# Designing a minibinder for an HTH asnC-type protein

The target is an HTH asnC-type domain-containing protein from the Terrabacteria group.

Target sequence: MMDEIDLQILQTLQKDGRTPFTTIAKQTGVSESTVRARYAGLVDAGIVSTVSIVDPFALGFQAPAIIAINVQSGKVEEVGNAIRKFPEVSYQVMVLGTYDLIVEVFCRDLAHLTRFISTNLQTIPGVTSTHTLMVAKMFKLSYLWSPVYEQAEDENP

Starting binder: MQTFIVEDEDGDRERVERDADTLLYEFAFQVAMDAYDDNGGTAVQYTVYREDNPDERVTVYISSDGSESATWERRQ

Predicted structure:
């Protein structure tokens, strides 16, 4: 069960993931060791992950792509579990509708992308189609998606 | 040796022989990229499949601005 301190940790780190635990401790009125233990618990529960977001083009990854995948009936979870382990895969969801899985990959170049698709994805038992769209431009590469945290704080009477 | 069927967007077909180790998906991209380069960056679309396995197909599209997309399918 999350409490007020846990929510304050999450809200602070979502705005700036580099915020020191000592700063959060001052803001919450508890010890740094308490903040650290609470954060570790949130990580263990899968509620938060703190990472850097890096522009793949700046690192020479010139072939980002979105891949829509169809899978044999009854095999979507097996296929999804196999795919999520590839280091090229940066984002993956099971969807409802025309496709079963949507996957984002960051590859160095077209040769890397086509080999990854042909040798790693298309060979998974149960995969029946892949529909690949190469990314021309990254407009947003951010997971700051909850203005409700900010609006709730600002609007709290 | 294996034989690929290369079909352009008008449905015209060409038979192309390649080494047995050539991968369908990679070959399809090479066909489309070569045609795009050869005709000065005009949009192209090719469908490629093996002659002995026509149910596994790749369609590659390259737009005039160079954007690339591909569909691979395998029928049951």
């Amino acid at each position: 069960m999350m409490d007020e301190i846990d929510l304050q940790i999450l809200q602070t780190l979502q705005k700036d993931g580099r915020t020191p635990f000592t700063t959060i401790a001052k803001q919450t009125g508890v010890s740094e060791s308490t903040v650290r233990a609470r954060y570790a618990g949130l990580v263990d529960a899968g509620i938060v992950s703190t990472v850097s977001i890096v522009d793949p083009f700046a690192l020479g990854f010139q072939a980002p792509a979105i891949i829509a995948i169809n899978v044999q009936s009854g095999k979507v979870e097996e296929v999804g579990n196999a795919i999520r382990k590839f280091p090229e895969v940066s984002y993956q969801v099971m969807v409802l509708g025309t496709y079963d899985l949507i996957v984002e990959v960051f590859c160095r170049d077209l040769a890397h992308l086509t080999r990854f698709i042909s040798t790693n994805l298309q060979t998974i038992p149960g995969v029946t189609s892949t529909h690949t769209l190469m990314v021309a431009k990254m407009f947003k590469l951010s997971y700051l998606w909850s203005p409700v945290y900010e609006q709730a704080e600002d609007e709290n009477p | 040796m294996q034989t690929f069927i290369v079909e352009d967007e008008d449905g015209d077909r060409e038979r192309v022989e390649r080494d047995a180790d050539t991968l369908l998906y990679e070959f399809a991209f090479q066909v489309a990229m070569d045609a795009y380069d050869d005709n000065g960056g005009t949009a192209v679309q090719y469908t490629v499949y093996r002659e002995d396995n026509p149910d596994e197909r790749v369609t590659v599209y390259i737009s005039s601005d160079g954007s690339e997309s591909a569909t691979w399918e395998r029928r049951q």

Nothing here is measured; every structure and every outcome is a computed prediction.

## Step 1: R74->A

Does R74->A make the binder–target association less stable? Yes, the predicted association is less stable.

R74, on binder strand 5, hydrogen-bonds to the backbone of target Q122 and V127 and pairs its own backbone with target T128. Alanine has no side chain able to make such bonds, which may explain why the variant cannot be placed reliably on the target. The starting design remains the incumbent, the best so far.

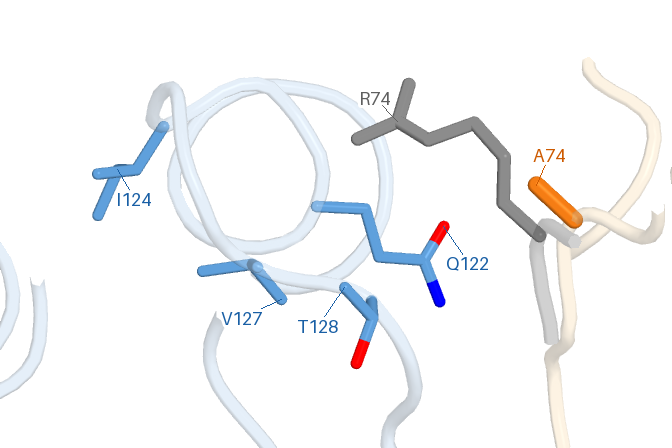
R74->A near target Q122, I124, V127 and T128, with the old side chain gray, the new one orange and target residues blue. The close-ups each come from a single predicted structure, whose polar contacts are dashed; the text counts only contacts that most of the models share.

## Step 2: E26->N/R74->V

Does E26->N/R74->V improve binding, or is it a liability? It is predicted to be a serious liability.

E26, on binder helix 1, forms a salt bridge with target R115 that neutral asparagine cannot reproduce. Valine, meanwhile, lacks R74's hydrogen-bonding side chain. No dependable binding position emerges, and either edit or both could be responsible. Neither is kept.

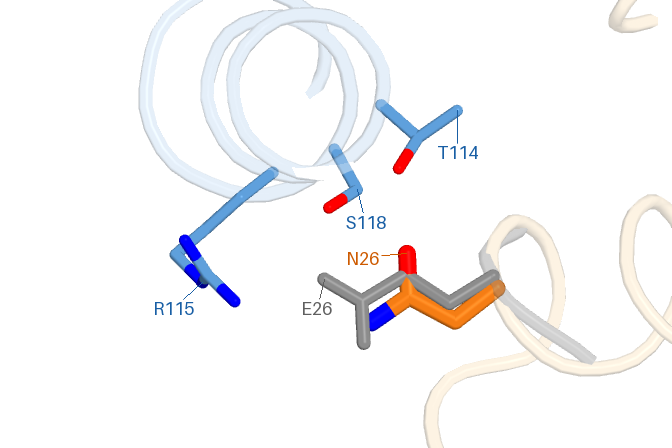
E26->N, with the variant overlaid on the earlier design's pose, beside target T114, R115 and S118.

## Step 3: W72->S

How would W72->S change the binder's engagement with the target? It greatly weakens the modelled engagement.

W72, on binder strand 5, lies against target Q122 and the stretch from V127 to T130, and its backbone pairs with T130. Serine is too small to cover that surface, a likely reason the variant's placement becomes uncertain. Tryptophan stays.

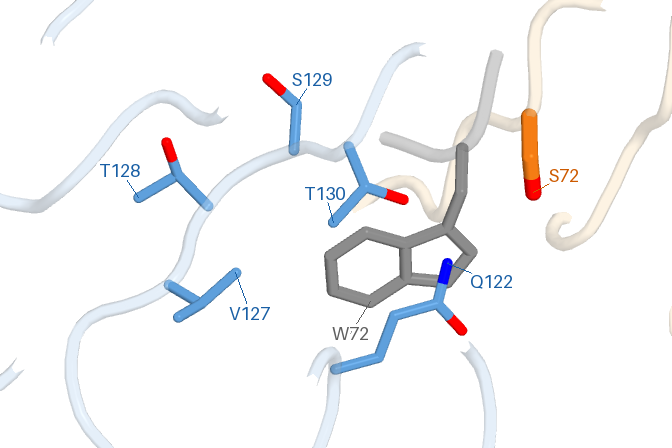
W72->S beside target Q122 and V127 through T130.

## Step 4: E73->L

What does E73->L do to the interaction with the target? It loosens the predicted interaction sharply.

Binder E73, also on strand 5, only grazes target T128 and S129, yet the leucine variant has no convincing bound arrangement. Such faint contacts do not explain the loss. The edit is dropped.

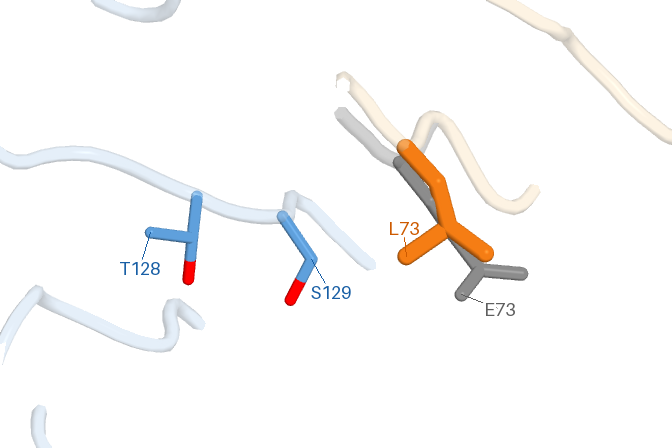
E73->L next to target T128 and S129.

## Step 5: E68->Y

Can you tell whether E68->Y damages the interface? No, it is expected to benefit binding.

E68, on binder strand 5, rests against target M134 and shares a backbone hydrogen bond with it. Tyrosine preserves both contacts and also reaches target L110, while binder E73 settles against target S129. An aromatic ring probably suits the nonpolar leucine and methionine better than a carboxylate does. This variant becomes the incumbent.

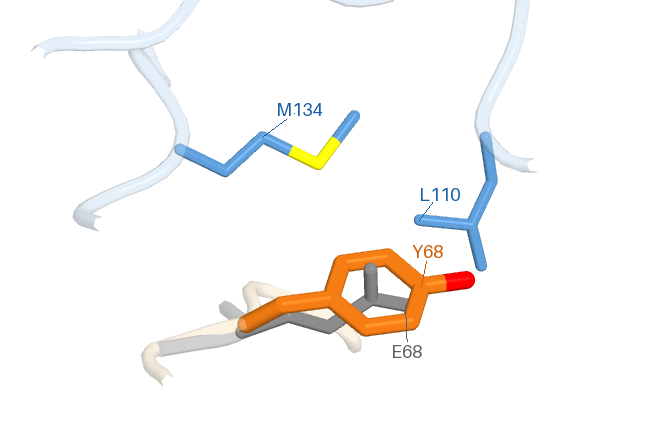
E68->Y beside target L110 and M134.

## Step 6: F29->V/S67->L

Does F29->V/S67->L make the association less stable? No, the computed association becomes more stable.

On binder helix 1, the smaller V29 still meets target L110 and T114. On strand 5, S67 has no lasting target contact, whereas leucine reaches target A136. That added nonpolar contact may help, though the edits are not tested separately. Both carry forward, despite the loss of binder Y25's hydrogen bond to target T132.

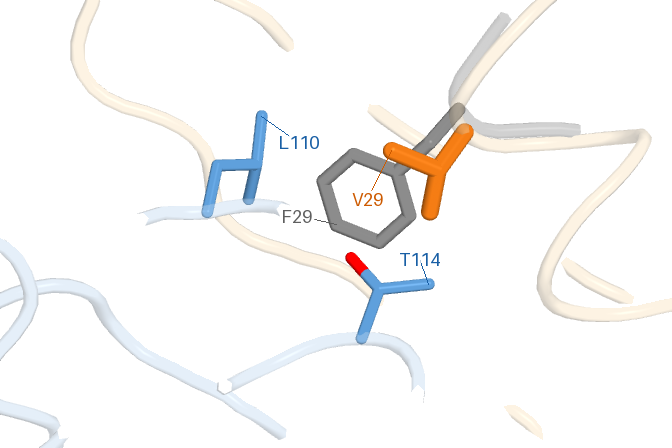
F29->V beside target L110 and T114.

## Step 7: L23->N/M33->Y

Does L23->N/M33->Y improve binding, or is it a liability? It improves predicted binding.

In a binder loop, L23 brushes target S118 and T119, and asparagine brushes only S118. On helix 1, tyrosine takes over methionine's contact with target L110. The new hydrogen bonds appear elsewhere: binder Y25 regains its bond to target T132, and binder Y68 gains one to target T114, although binder V29 leaves L110. The pair may shift how the binder sits, but neither edit can be credited alone. Both join the incumbent.

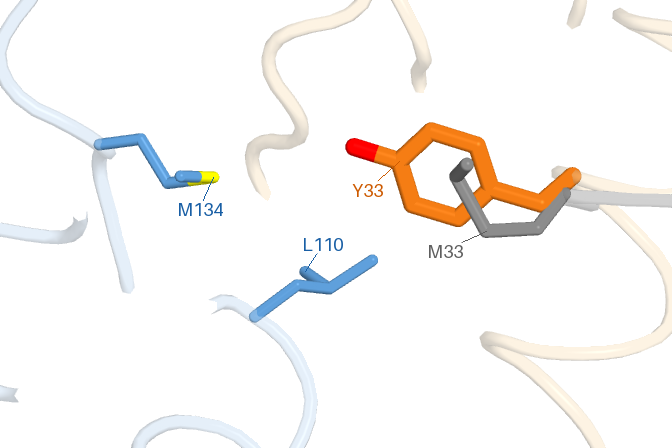
M33->Y near target L110 and M134.

## Step 8: T71->S/E73->R

How would T71->S/E73->R change engagement with the target? It leaves the modelled engagement about the same.

Both edits lie on binder strand 5. Serine keeps T71's hydrogen bond to target H131 but, lacking the methyl group, no longer packs against it. Arginine trades E73's contact with target S129 for a light touch on T128 and S129. Binder R74 picks up a bond to the backbone of target Q122, perhaps offsetting these losses. The incumbent stands.

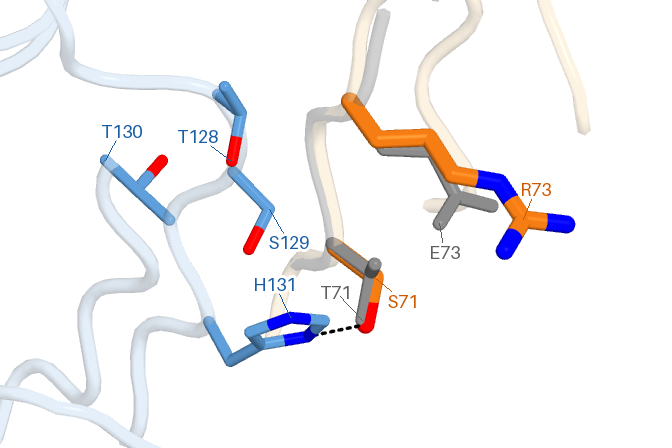
T71->S/E73->R alongside target T128 through H131.

## Step 9: E26->T/A70->H

What does E26->T/A70->H do to the interaction? It makes the predicted interaction much looser.

In the incumbent, binder E26 lies against target T114 and S118 and hydrogen-bonds to S118; the shorter threonine hardly reaches either. On strand 5, histidine retains A70's backbone bond to target T132 and adds packing there. However, binder Y25 loses its bond to T132, and binder L67 and Y68 lose contact with target M134 and L113, respectively. Crowding by histidine, a poorer helix contact, or both could be the cause. Neither edit is kept.

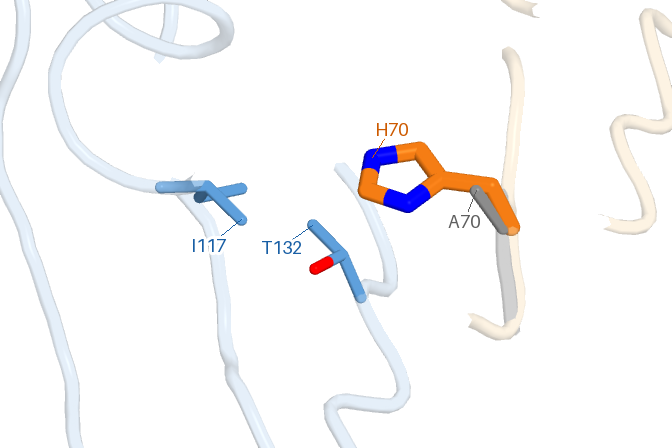
A70->H near target I117 and T132.

## Step 10: N23->R/Y68->R

Can you tell whether N23->R/Y68->R damages the interface? Yes, binding is expected to suffer badly.

Binder Y68 now nestles among target L110, L113, T132 and M134, hydrogen-bonding to T114 and the M134 backbone. Arginine only skims T132 through M134, probably because a charged side chain fits this largely nonpolar patch poorly. Binder R23 does reach target T119, but despite this and other gains, binder E26 loses its bond to target S118, and binder L67 and S69 part from target A136 and L133. The pair is discarded.

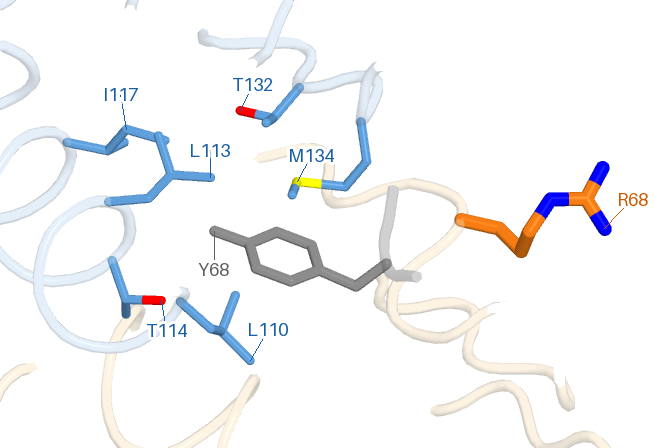
Y68->R among target L110, L113, T114, I117, T132 and M134.

## Step 11: V29->A/Y33->R

Does V29->A/Y33->R make the association less stable? Yes, its computed stability falls.

On binder helix 1, V29 leans on target T114 and Y33 on target L110. Their replacements scarcely meet those partners, suggesting that alanine is too small, arginine too polar, or both. Binder Y25, L67 and Y68 also lose the same contacts as in step 9. The incumbent is unchanged.

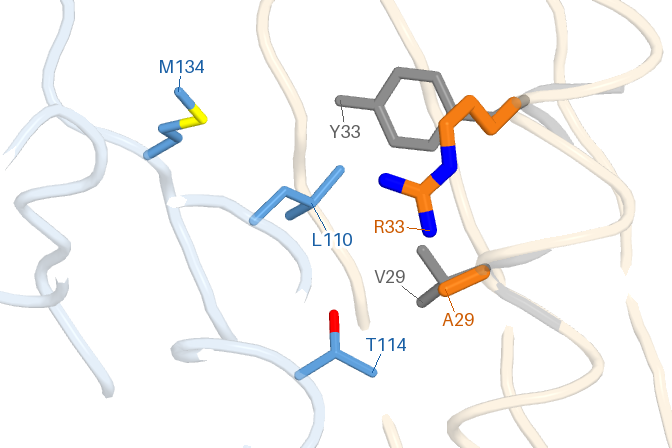
V29->A/Y33->R near target L110, T114 and M134.

## Step 12: E26->W/Y68->W

Does E26->W/Y68->W improve binding, or is it a liability? As modelled, it is a major liability.

Binder W68 keeps tyrosine's packing partners and backbone bond, but lacks its hydroxyl and makes no hydrogen bond to target T114. Binder W26 contacts target A111 and T114 while giving up the bond to S118. The bond from binder Y25 to target T132 also disappears. Larger rings seem unable to make up for these polar contacts, though each edit's share is unknown. Both are dropped.

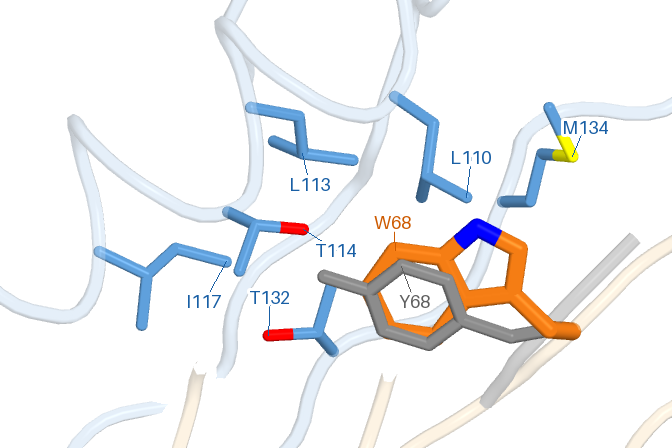
Y68->W among target L110, L113, T114, I117, T132 and M134.

## Step 13: N23->Q/A70->L

How would N23->Q/A70->L change engagement? It weakens the predicted engagement severely.

In the binder loop, glutamine loses N23's faint contact with target S118. Leucine keeps A70's backbone bond to target T132 but adds no packing. Binder E26 comes away from S118, and binder L67 from target M134. Together with step 9, this suggests little room at binder position 70, although neither step changes it alone. N23 and A70 stay.

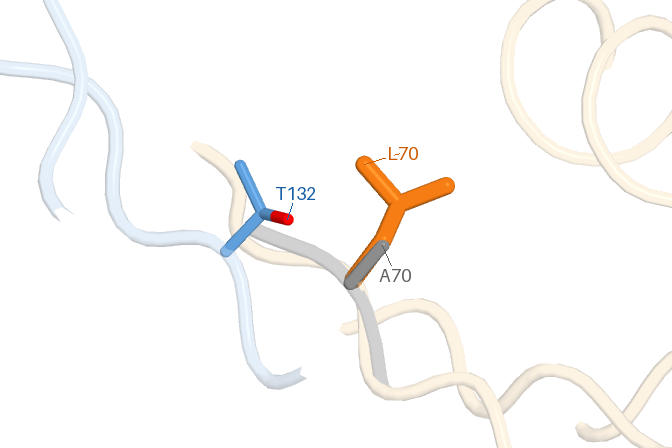
A70->L beside target T132.

## Step 14: W72->Q/R74->T

What does W72->Q/R74->T do to the interaction? It greatly loosens the modelled interaction.

Glutamine at binder position 72 keeps the backbone pairing with target T130 and hydrogen-bonds to target Q122, but tryptophan's broad packing vanishes. Threonine loses R74's bonds to the backbone of target V127 and T128, and binder Y68 loses its bond to target T114. The new polar contact is apparently a poor substitute for anchoring this end of the strand. Neither edit carries forward.

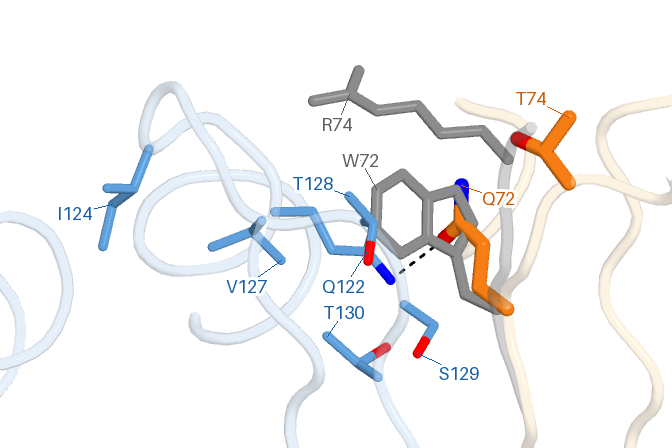
W72->Q/R74->T near target Q122, I124 and V127 through T130.

## Step 15: Y25->V/W72->Y

Can you tell whether Y25->V/W72->Y damages the interface? Yes, predicted binding suffers heavily.

Y25, on binder helix 1, spans target T114, I117, S118 and Q122 and hydrogen-bonds to T132. Valine has neither that reach nor a hydroxyl, and tyrosine offers a smaller ring than binder W72. Shrinking both probably removes too much contact surface, but the variant's placement is too uncertain to show its contacts. The incumbent holds.

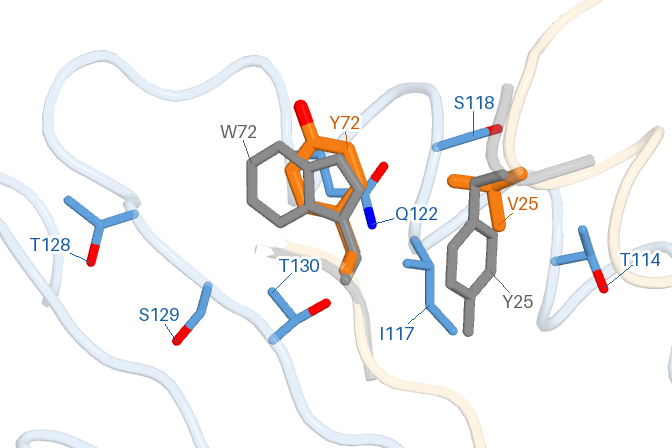
Y25->V/W72->Y near target T114, I117, S118, Q122 and T128 through T130.

## Step 16: Y33->F/T71->S

Does Y33->F/T71->S make the association less stable? No, predicted stability is about the same.

Phenylalanine on binder helix 1 meets target L110 as tyrosine does, suggesting that the hydroxyl matters little here. Binder S71 again keeps the hydrogen bond to target H131 without the packing, and binder E73 now rests against H131. With no clear gain, the edits are not adopted.

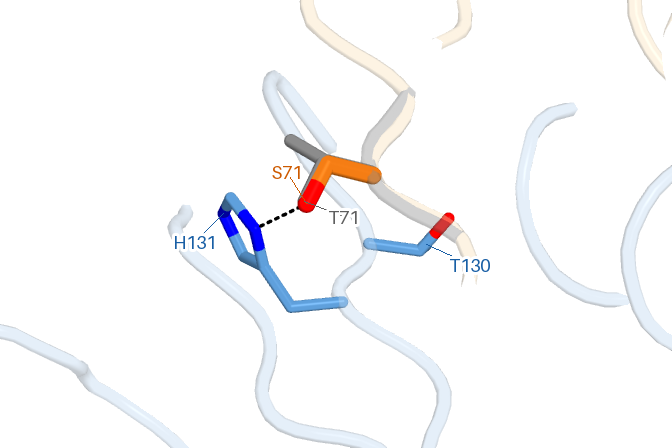
T71->S beside target T130 and H131.

## What this target wants from a binder

The best design is the incumbent from step 7, carrying L23->N/F29->V/M33->Y/S67->L/E68->Y. It is predicted to bind far better than the start, and its interface is modelled with confidence.

Final binder: MQTFIVEDEDGDRERVERDADTNLYEFAVQVAYDAYDDNGGTAVQYTVYREDNPDERVTVYISSDGLYSATWERRQ

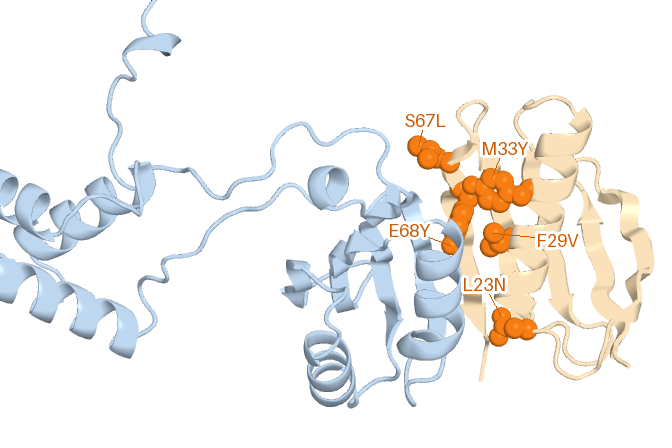
The final complex, with the target pale blue, the binder pale orange and side chains that differ from the start as orange spheres.

The predictions favor a binder strand that pairs with the target's T128–M134 strand through the backbones of binder positions 68, 70, 72 and 74. Along it, they favor tyrosine at 68, which covers the patch around target L110 and M134 and bonds to target T114. They also favor tryptophan at 72 for broad packing and arginine at 74 for reaching the target backbone. Position 70 probably needs to stay small, leucine suits 67, and threonine or serine serves at 71.

On the binder helix, the favored set is Y25 bridging the target's helix and strand, E26 bonding to target S118, V29 against target T114, and tyrosine or phenylalanine at 33 against target L110. These preferences all come from paired edits, so each is tentative.

The predictions argue against shrinking binder W72 or R74, and against leucine at 73, despite that position's modest contacts. With less certainty about the individual edits, they also disfavor a small residue at 25, bulk at 70, arginine at 33 or 68, and trading the hydrogen bonds at 26 and 68 for larger rings.